# A nanobody against a DUF4183 domain, swap by swap

The target was a DUF4183 domain-containing protein from Bacillales: MPPVPPSPRLLRVETFQYTTVSDGIKRIYTNEDRYLEYGSTNILNPTTVSYVNLFVNGMLQPSSLYEVEEGRLTLLPSAGPVPDRGVPLVLQFIKILNRG

The starting binder was a nanobody (VHH) of 126 residues: QVQLVESGGGLVQPGGSLRLSCAASGFSDSGYSVILMGWFRQAPGQGLEAVAAIFNNDGKKYYADSVKGRFTISRDNSKNTLYLQMNSLRAEDTAVYYCAAYETSVSNPSEASFYWGQGTLVTVSS

Co-folded model of the target and the binder:
């Protein structure tokens, strides 16, 4: 019989986050917009991670509503109006790591 | 209570096929978002290996290099069931296979929870 399930520390999934807040106007966010007090990283190069999610006010966004490149997040017009001023934006970078 | 129940493991000859299923239930709507579901495996004396995953947002799939072209992950949203179709099985695929779900807090995505099933044994042997 298999033992108890592996602990979360045995999982090879790492998460990094970029955190900023909407000004109610702009659609393009850069590393200078990060909120260091929340432990925000820079906007990572998407080709170096397994997946990128965007949360707007805690709501996971379909990937078709935004674009990410190193140092730049763009909220596409297809996302509708710019989020209200003060709404938090979080990019979550997910890296699946395997160990041999 | 989140529950993940795997089935479909067994003994199979090299070159054979198996289909694993994972029935998922009990996810809460409050405060967390499921980011991915996937299959991980552990062979005797080895560490845990990520085999395949499917991301909840858009259904994008991840495969370990060792299984690409042979394994296919899929999900039936209506039944909340995750599948792993394993073809062209090899002796090195012998392992306990775990279904897993990765959730993060919607207010702080760095806070994460993993849920695991009890595992289903796959043995590939002549």
């Amino acid at each position: 019989m298999p033992p108890v399930p592996p602990s979360p520390r045995l999982l090879r999934v790492e998460t990094f986050q970029y955190t900023t807040v909407s000004d109610g106007i702009k659609r393009i966010y850069t590393n200078e917009d990060r909120y260091l007090e929340y432990g925000s990283t820079n906007i990572l190069n998407p080709t170096t991670v397994s997946y990128v999610n965007l949360f707007v006010n805690g709501m996971l966004q379909p990937s078709s509503l935004y674009e990410v490149e190193e140092g730049r997040l763009t909220l596409l017009p297809s996302a509708g109006p710019v989020p209200d001023r003060g709404v938090p934006l979080v990019l979550q970078f997910i890296k699946i790591l395997n160990r041999g | 209570q989140v529950q993940l129940v795997e089935s479909g493991g067994g003994l199979v000859q090299p070159g054979g096929s198996l289909r694993l299923s994972c029935a998922a239930s009990g996810f809460s709507d409050s405060g967390y978002s499921v980011i991915l579901m996937g299959w991980f495996r552990q062979a005797p004396g080895q560490g845990l290996e990520a085999v395949a995953a499917i991301f909840n947002n858009d259904g994008k799939k991840y495969y370990a290099d060792s299984v690409k072209g042979r394994f296919t992950i899929s999900r039936d949203n209506s039944k909340n069931t995750l599948y792993l179709q394993m073809n062209s099985l090899r002796a090195e695929d012998t392992a306990v296979y775990y279904c897993a779900a990765y959730e993060t807090s919607v207010s702080n995505p760095s806070e994460a929870s993993f849920y695991w099933g009890q595992g289903t044994l796959v043995t590939v042997s002549s």

The site lay across the target's strands, including V13, T15, Q17, Y51, F55, Q92, I94 and I96, and extended into nearby loops and a proline-rich stretch near the N-terminus. Numbering is sequential along each chain and follows no antibody scheme.

All structures and effects on binding were computed, not measured. Each step applied one or more swaps to the parent, the best design up to that point, and was judged against it. Swaps always refer to the binder.

## The binder's three CDR loops

Step 1 combined S33H/Y102L/F114D, which, from what the model said, likely diminished binding. Position 33 lay in CDR1 and the other two in CDR3. Two aromatic rings were removed, but neither the start nor the variant could be placed reliably on the target, so contacts could not explain the loss.

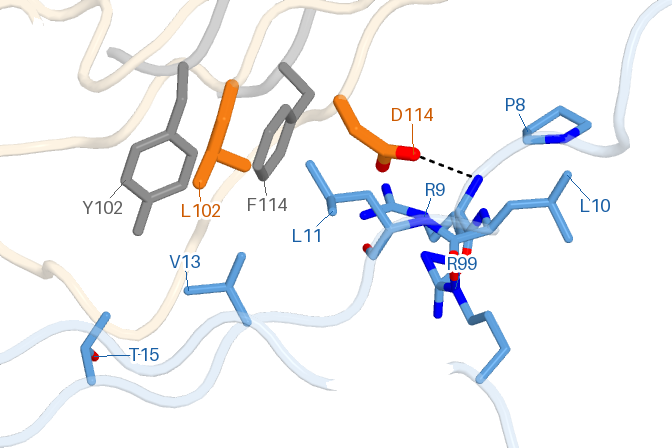
F114D and Y102L near target L11, V13 and T15, with old side chains in gray, new ones in orange and target residues in blue. Each close-up shows one of several predicted models, with close polar atoms joined by dashes; some don't hold up in repeat predictions, and the text doesn't count them.

After Y62I in step 2, the binder was predicted to show about the same affinity as the parent. This CDR2 swap traded an aromatic ring and its hydroxyl for a branched aliphatic group. The binding geometry stayed uncertain, and the swap was not kept.

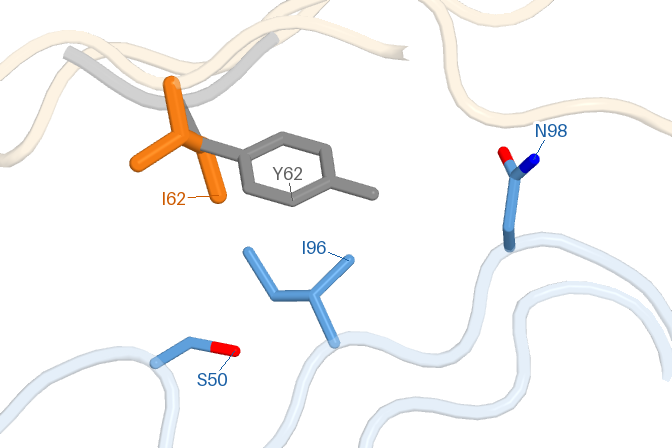
Y62I with target S50, I96 and N98.

With S33D/I35L/Y102L in step 3, the target was expected to be held more weakly. CDR1 gained a negative charge and a differently branched side chain, while CDR3 lost a ring. No dependable contacts were available to tell these effects apart.

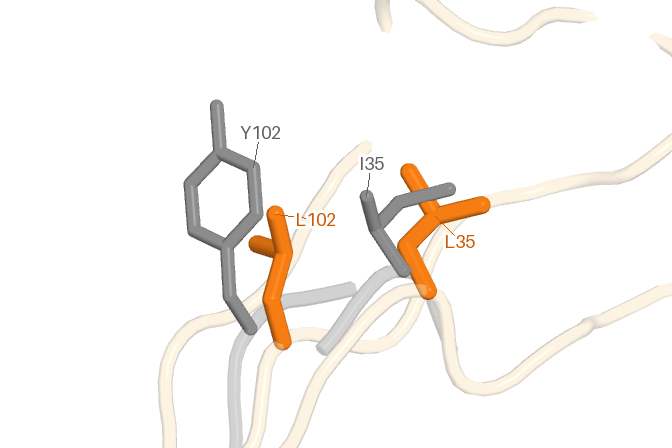
I35L and Y102L, with the old binder laid onto the new pose and no target residue near enough to draw.

Step 4 made I35V alone, and by the model's account it likely weakened binding. Valine keeps isoleucine's branching but is one carbon smaller. Size may therefore have mattered at this CDR1 position, though no reliable structure supported that reading.

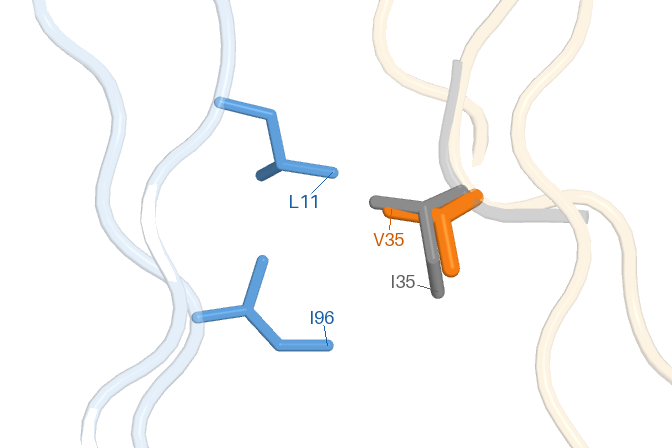
I35V with target L11 and I96, the old binder superposed on the new pose.

After F55L/K60V/Y102V in step 5, predicted affinity fell below the parent's. Two CDR2 residues and one in CDR3 became smaller and aliphatic, removing two rings and a positive charge. The complex remained poorly defined, leaving the cause open.

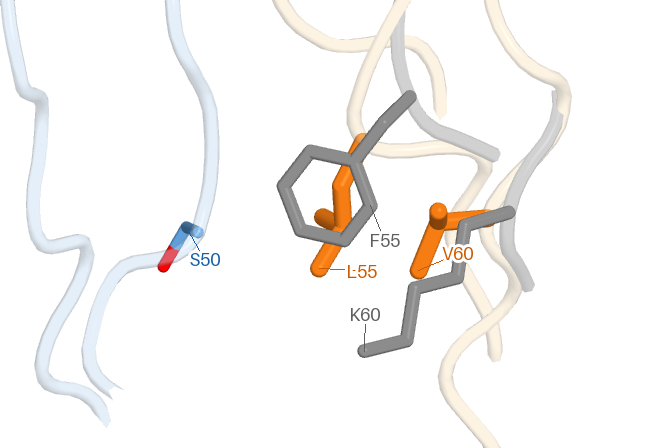
F55L and K60V with target S50, the old binder laid onto the new pose.

Had F55M been adopted in step 6, the modelled hold on the target would have been weaker. Methionine is also hydrophobic, so the result suggested a preference for phenylalanine's flat, rigid ring, although there were no trustworthy contacts to check.

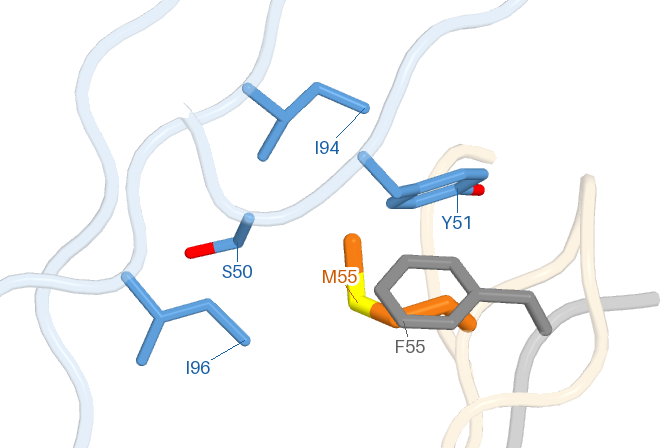
F55M with target S50, Y51, I94 and I96.

Step 7 altered CDR3 with V106Q/P109Y/S110M, which the model suggested would diminish binding. Replacing a proline can loosen a loop, and all three side chains grew, but the placement was too uncertain to show what mattered. The start remained the parent.

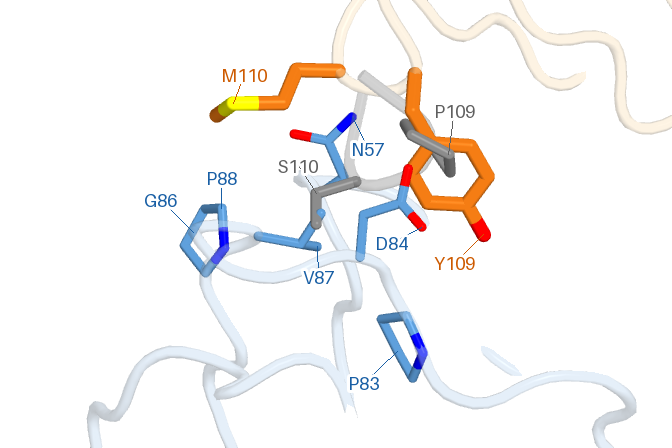
P109Y and S110M with target N57, P83, D84 and V87, the old binder superposed on the new pose.

After S33I in step 8, the binder showed a predicted gain in affinity over the parent. The complex could now be placed with some confidence, with binder I33 resting against target F55 and L60. Serine is small and polar, and isoleucine plausibly supplied the nonpolar surface needed to cover this patch. Histidine and aspartate had appeared here in losing variants, though only alongside other swaps. S33I was carried forward.

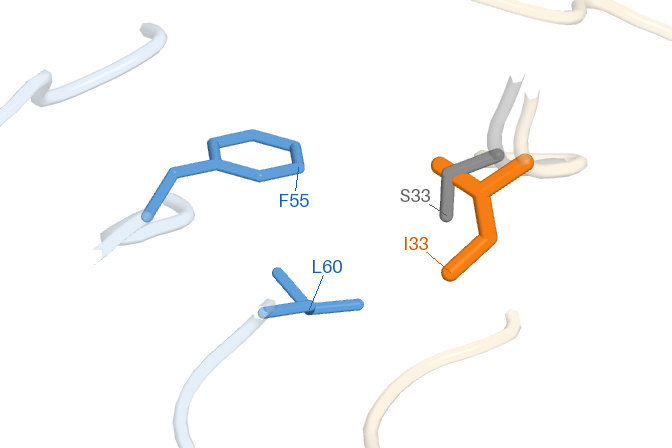
S33I with target F55 and L60.

## CDR2 and CDR3 along the target's strands

Step 9 made F114V, and the target was expected to be held more tightly. Both the old ring and the new valine touched target L11, so the differences lay elsewhere. Binder I35 gained contact with target Q92, binder L36 with target V13, and binder F55 with target S50. Meanwhile, binder Y102 lost its hydrogen bond and packing with target T15, and binder W116 left target L11. A smaller residue at 114 may have let the whole binder settle differently. The new parent carried S33I/F114V.

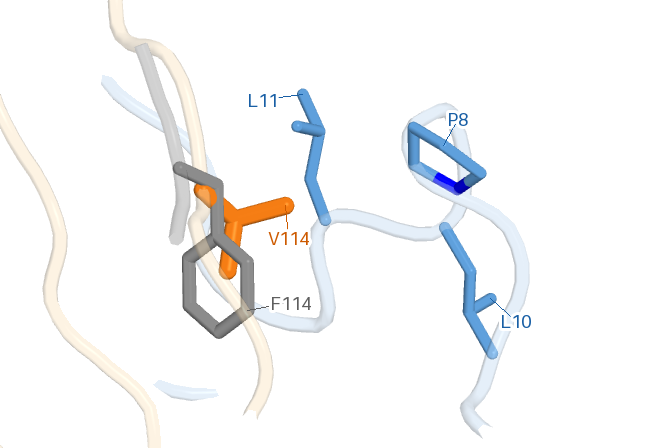
F114V with target P8, L10 and L11.

Step 10 made Y102D, which, according to the model, likely diminished binding greatly. The tyrosine had lain against target V13, whereas the variant had no well-defined position on the target. Aspartate is short and charged, and burying it beside a valine would probably cost hydration without replacing the ring's packing. The parent stood.

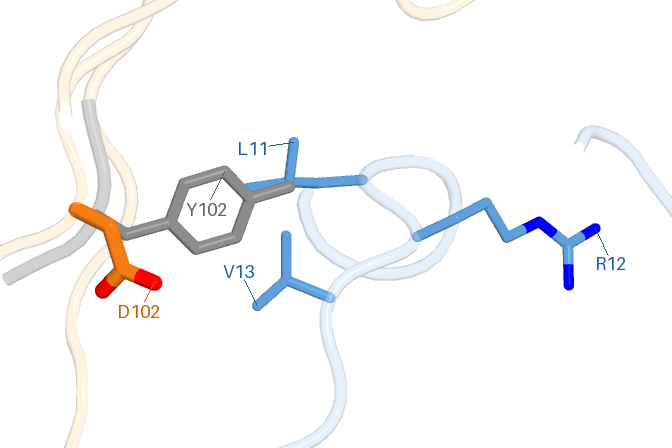
Y102D with target L11, R12 and V13.

After K60V in step 11, the binder showed a large loss in predicted affinity. Binder K60 had leaned on target Y51, and with valine the complex was no longer reliably modelled. Lysine has a long hydrocarbon stem that can lie along an aromatic ring while its charge stays in water. Valine probably could not reproduce that arrangement.

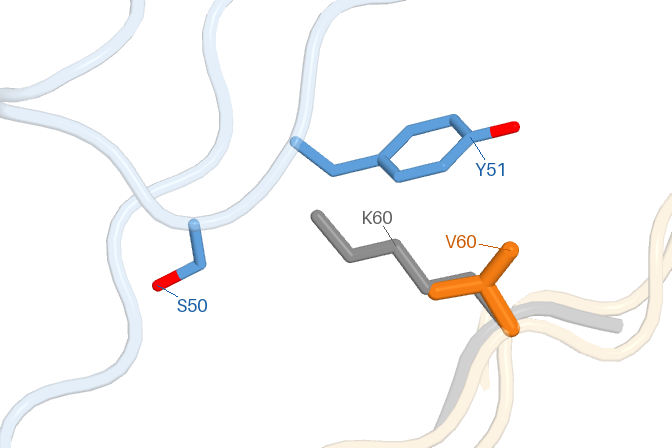
K60V with target S50 and Y51, the variant laid onto the earlier design's pose.

Had F55M/T104N/S110R been adopted in step 12, the predicted hold on the target would have been far weaker. In the parent, binder F55 sat among target S50, Y51, I94 and I96, and binder T104 hydrogen-bonded to target Q92. Binder S110 made backbone hydrogen bonds to target T15 and Q17, and also packed against Q17 with a further hydrogen bond. No convincing arrangement emerged for the variant. Arginine may have crowded that close polar fit, but F55M had already fared worse alone, so the blame could not be assigned.

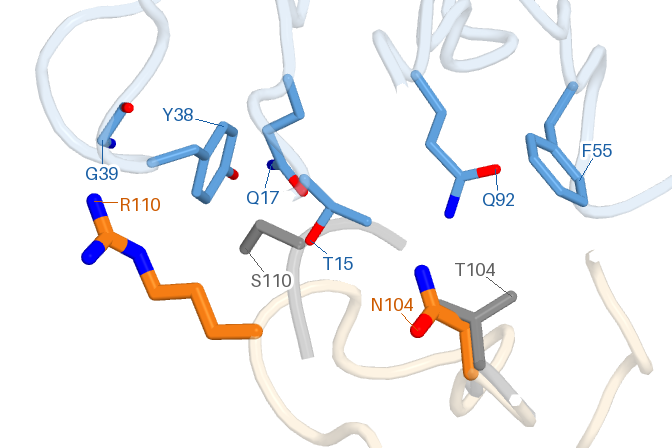
S110R and T104N with target T15, Q17, F55 and Q92, the variant superposed on the earlier design's pose.

Step 13 combined Y62N/N108R/A112I, which, from what the model said, likely enhanced binding. In CDR2, N62 kept the tyrosine's contact with target I96 but lost its hydrogen bond to target N98. In CDR3, N108 had only grazed target Q17, and R108 found no lasting partner. Binder A112 had brushed target L11 and T15, whereas I112 packed against T15.

Elsewhere, binder T104 gained contact with target F55, binder I35 and P109 stopped packing against target Q92, and binder N57 lost a hydrogen bond to target N53. Fuller packing by I112 was a plausible source of the gain, but no variant isolated it. All three swaps joined the parent.

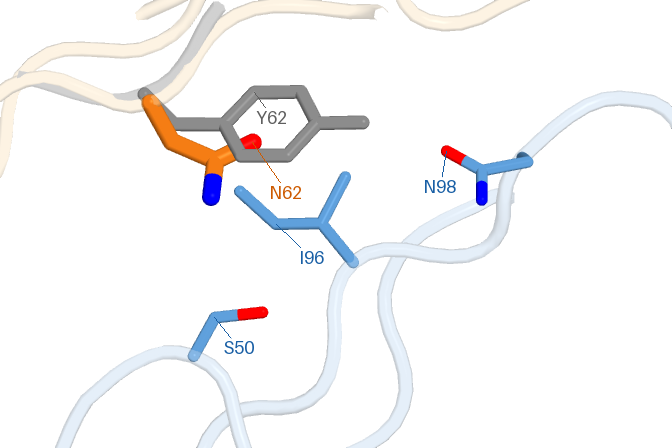
Y62N with target S50, I96 and N98.

## Around target Y51, L60 and V13

After I35T/F55W/Y102R in step 14, computed affinity fell far below the parent's. Binder I35 had touched target I94, binder F55 had covered target S50, Y51, I94 and I96, and binder Y102 had met target L11 and V13. The variant could not be positioned with confidence. Two largely nonpolar contacts received polar or charged residues and the third a bulkier ring, any of which could have spoiled the fit.

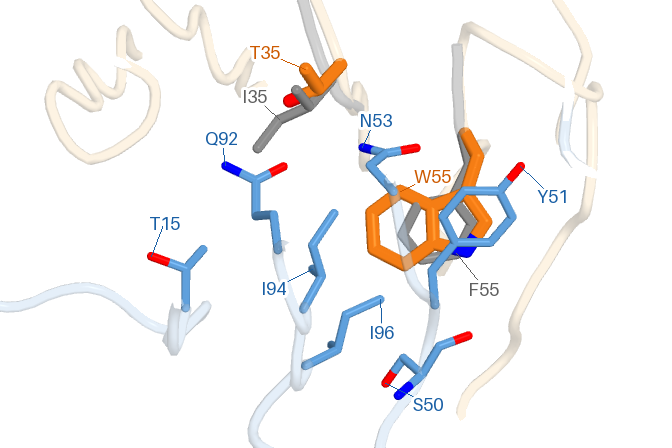
F55W and I35T with target S50, Y51, I94 and I96, the variant laid onto the earlier design's pose.

With K60I in step 15, the target was expected to be held far more weakly. The lysine had again rested on target Y51, and its replacement left the binding geometry uncertain. Both isoleucine and valine had now lost heavily as single swaps, so hydrophobicity alone seemed insufficient. Lysine's reach, flexibility or charge might each have been the missing feature.

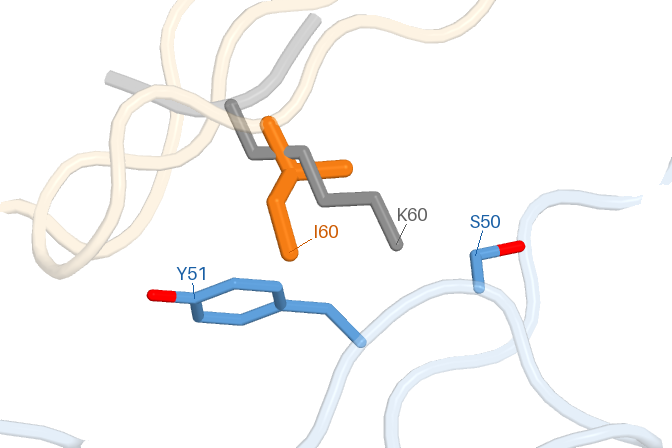
K60I with target S50 and Y51.

Step 16 made I33V/N56G/Y102L, which in the model's estimate sharply reduced binding. Binder I33 had covered target F55 and L60, and binder Y102 target L11 and V13, while N56 in CDR2 had no consistent partner. The variant gave no dependable contacts. Smaller side chains may have underfilled both patches, or glycine may have made CDR2 too mobile.

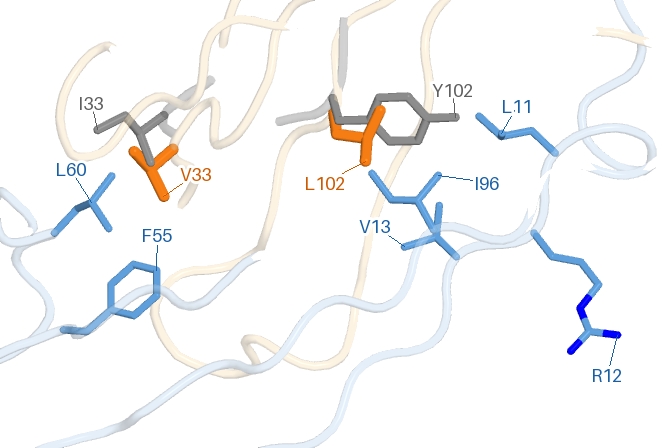
Y102L and I33V with target L11, V13, F55 and L60.

After F55Y in step 17, the binder showed a large predicted drop in affinity. The phenylalanine had nestled against target S50, Y51, I94 and I96, and one added hydroxyl was enough to leave the complex ill defined. That spot probably offered the hydroxyl too little room or no hydrogen-bonding partner. Even a conservative swap can be costly where a side chain is closely surrounded.

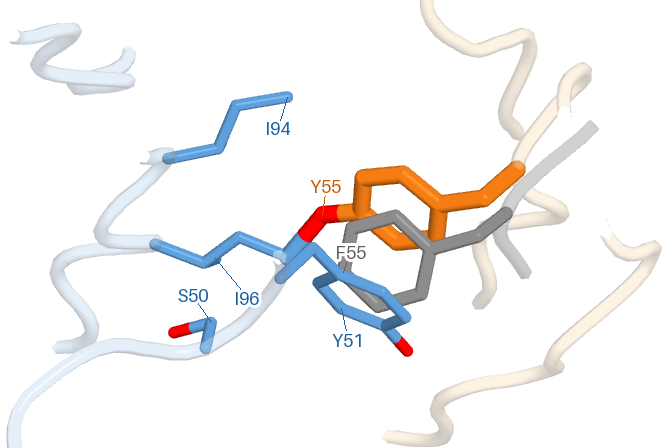
F55Y with target S50, Y51, I94 and I96.

Had F55L/N57L/Y102N been adopted in step 18, the modelled grip on the target would have been far weaker. The swaps removed the binder's rings at 55 and 102, which had faced the patches around target I94 and V13. Binder N57 had touched target Y51 and L60 and hydrogen-bonded to the backbone of target Q61, a bond leucine's side chain cannot make. The variant lacked a reliable placement, and the three effects could not be separated. The parent was retained.

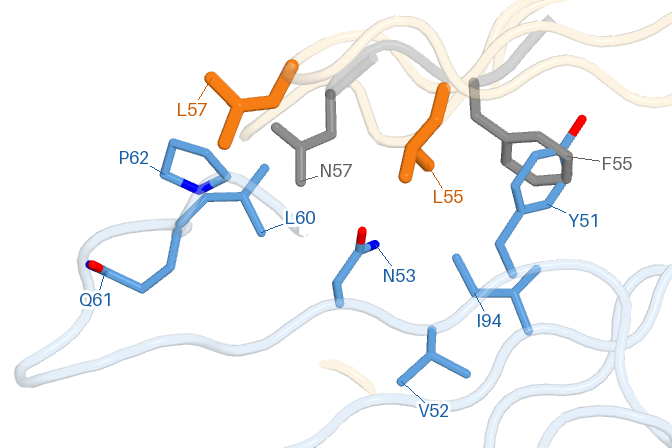
N57L and F55L with target Y51, L60, Q61 and I94.

## The whole interface

The best design came from step 13 and carried S33I/Y62N/N108R/A112I/F114V: QVQLVESGGGLVQPGGSLRLSCAASGFSDSGYIVILMGWFRQAPGQGLEAVAAIFNNDGKKNYADSVKGRFTISRDNSKNTLYLQMNSLRAEDTAVYYCAAYETSVSRPSEISVYWGQGTLVTVSS

It was predicted to bind far better than the start, with moderate confidence in the modelled interface. The framework took part alongside the loops. Binder L48, V96, Y98 and W116 lined the target's P3, P5 and P6, binder F40 met target R12, and binder E49 formed a salt bridge with target R99.

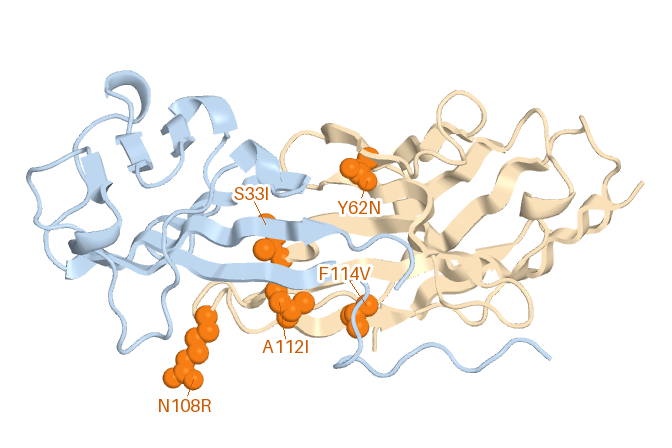
The final complex, with the target in pale blue, the binder in pale orange and side chains that differ from the start as orange spheres.

Overall, the predictions favored closely fitted nonpolar contacts across the target's strands. Single swaps gave the clearest evidence, supporting a binder with isoleucine at 33 against target F55 and L60, phenylalanine at 55 against target Y51, I94 and I96, lysine at 60 along target Y51, and tyrosine at 102 over target L11 and V13. They also favored valine over phenylalanine at 114 and, in the starting design, isoleucine over valine at 35.

Support was less direct for binder N62, R108 and I112, which arrived together, and for the small polar residues N57, T104 and S110, which met target Q61, Q92 and Q17 respectively and were changed only in groups. The predictions argued most clearly against altering the ring at binder position 55, putting a short branched residue at 60, or replacing the ring at 102 with a negative charge.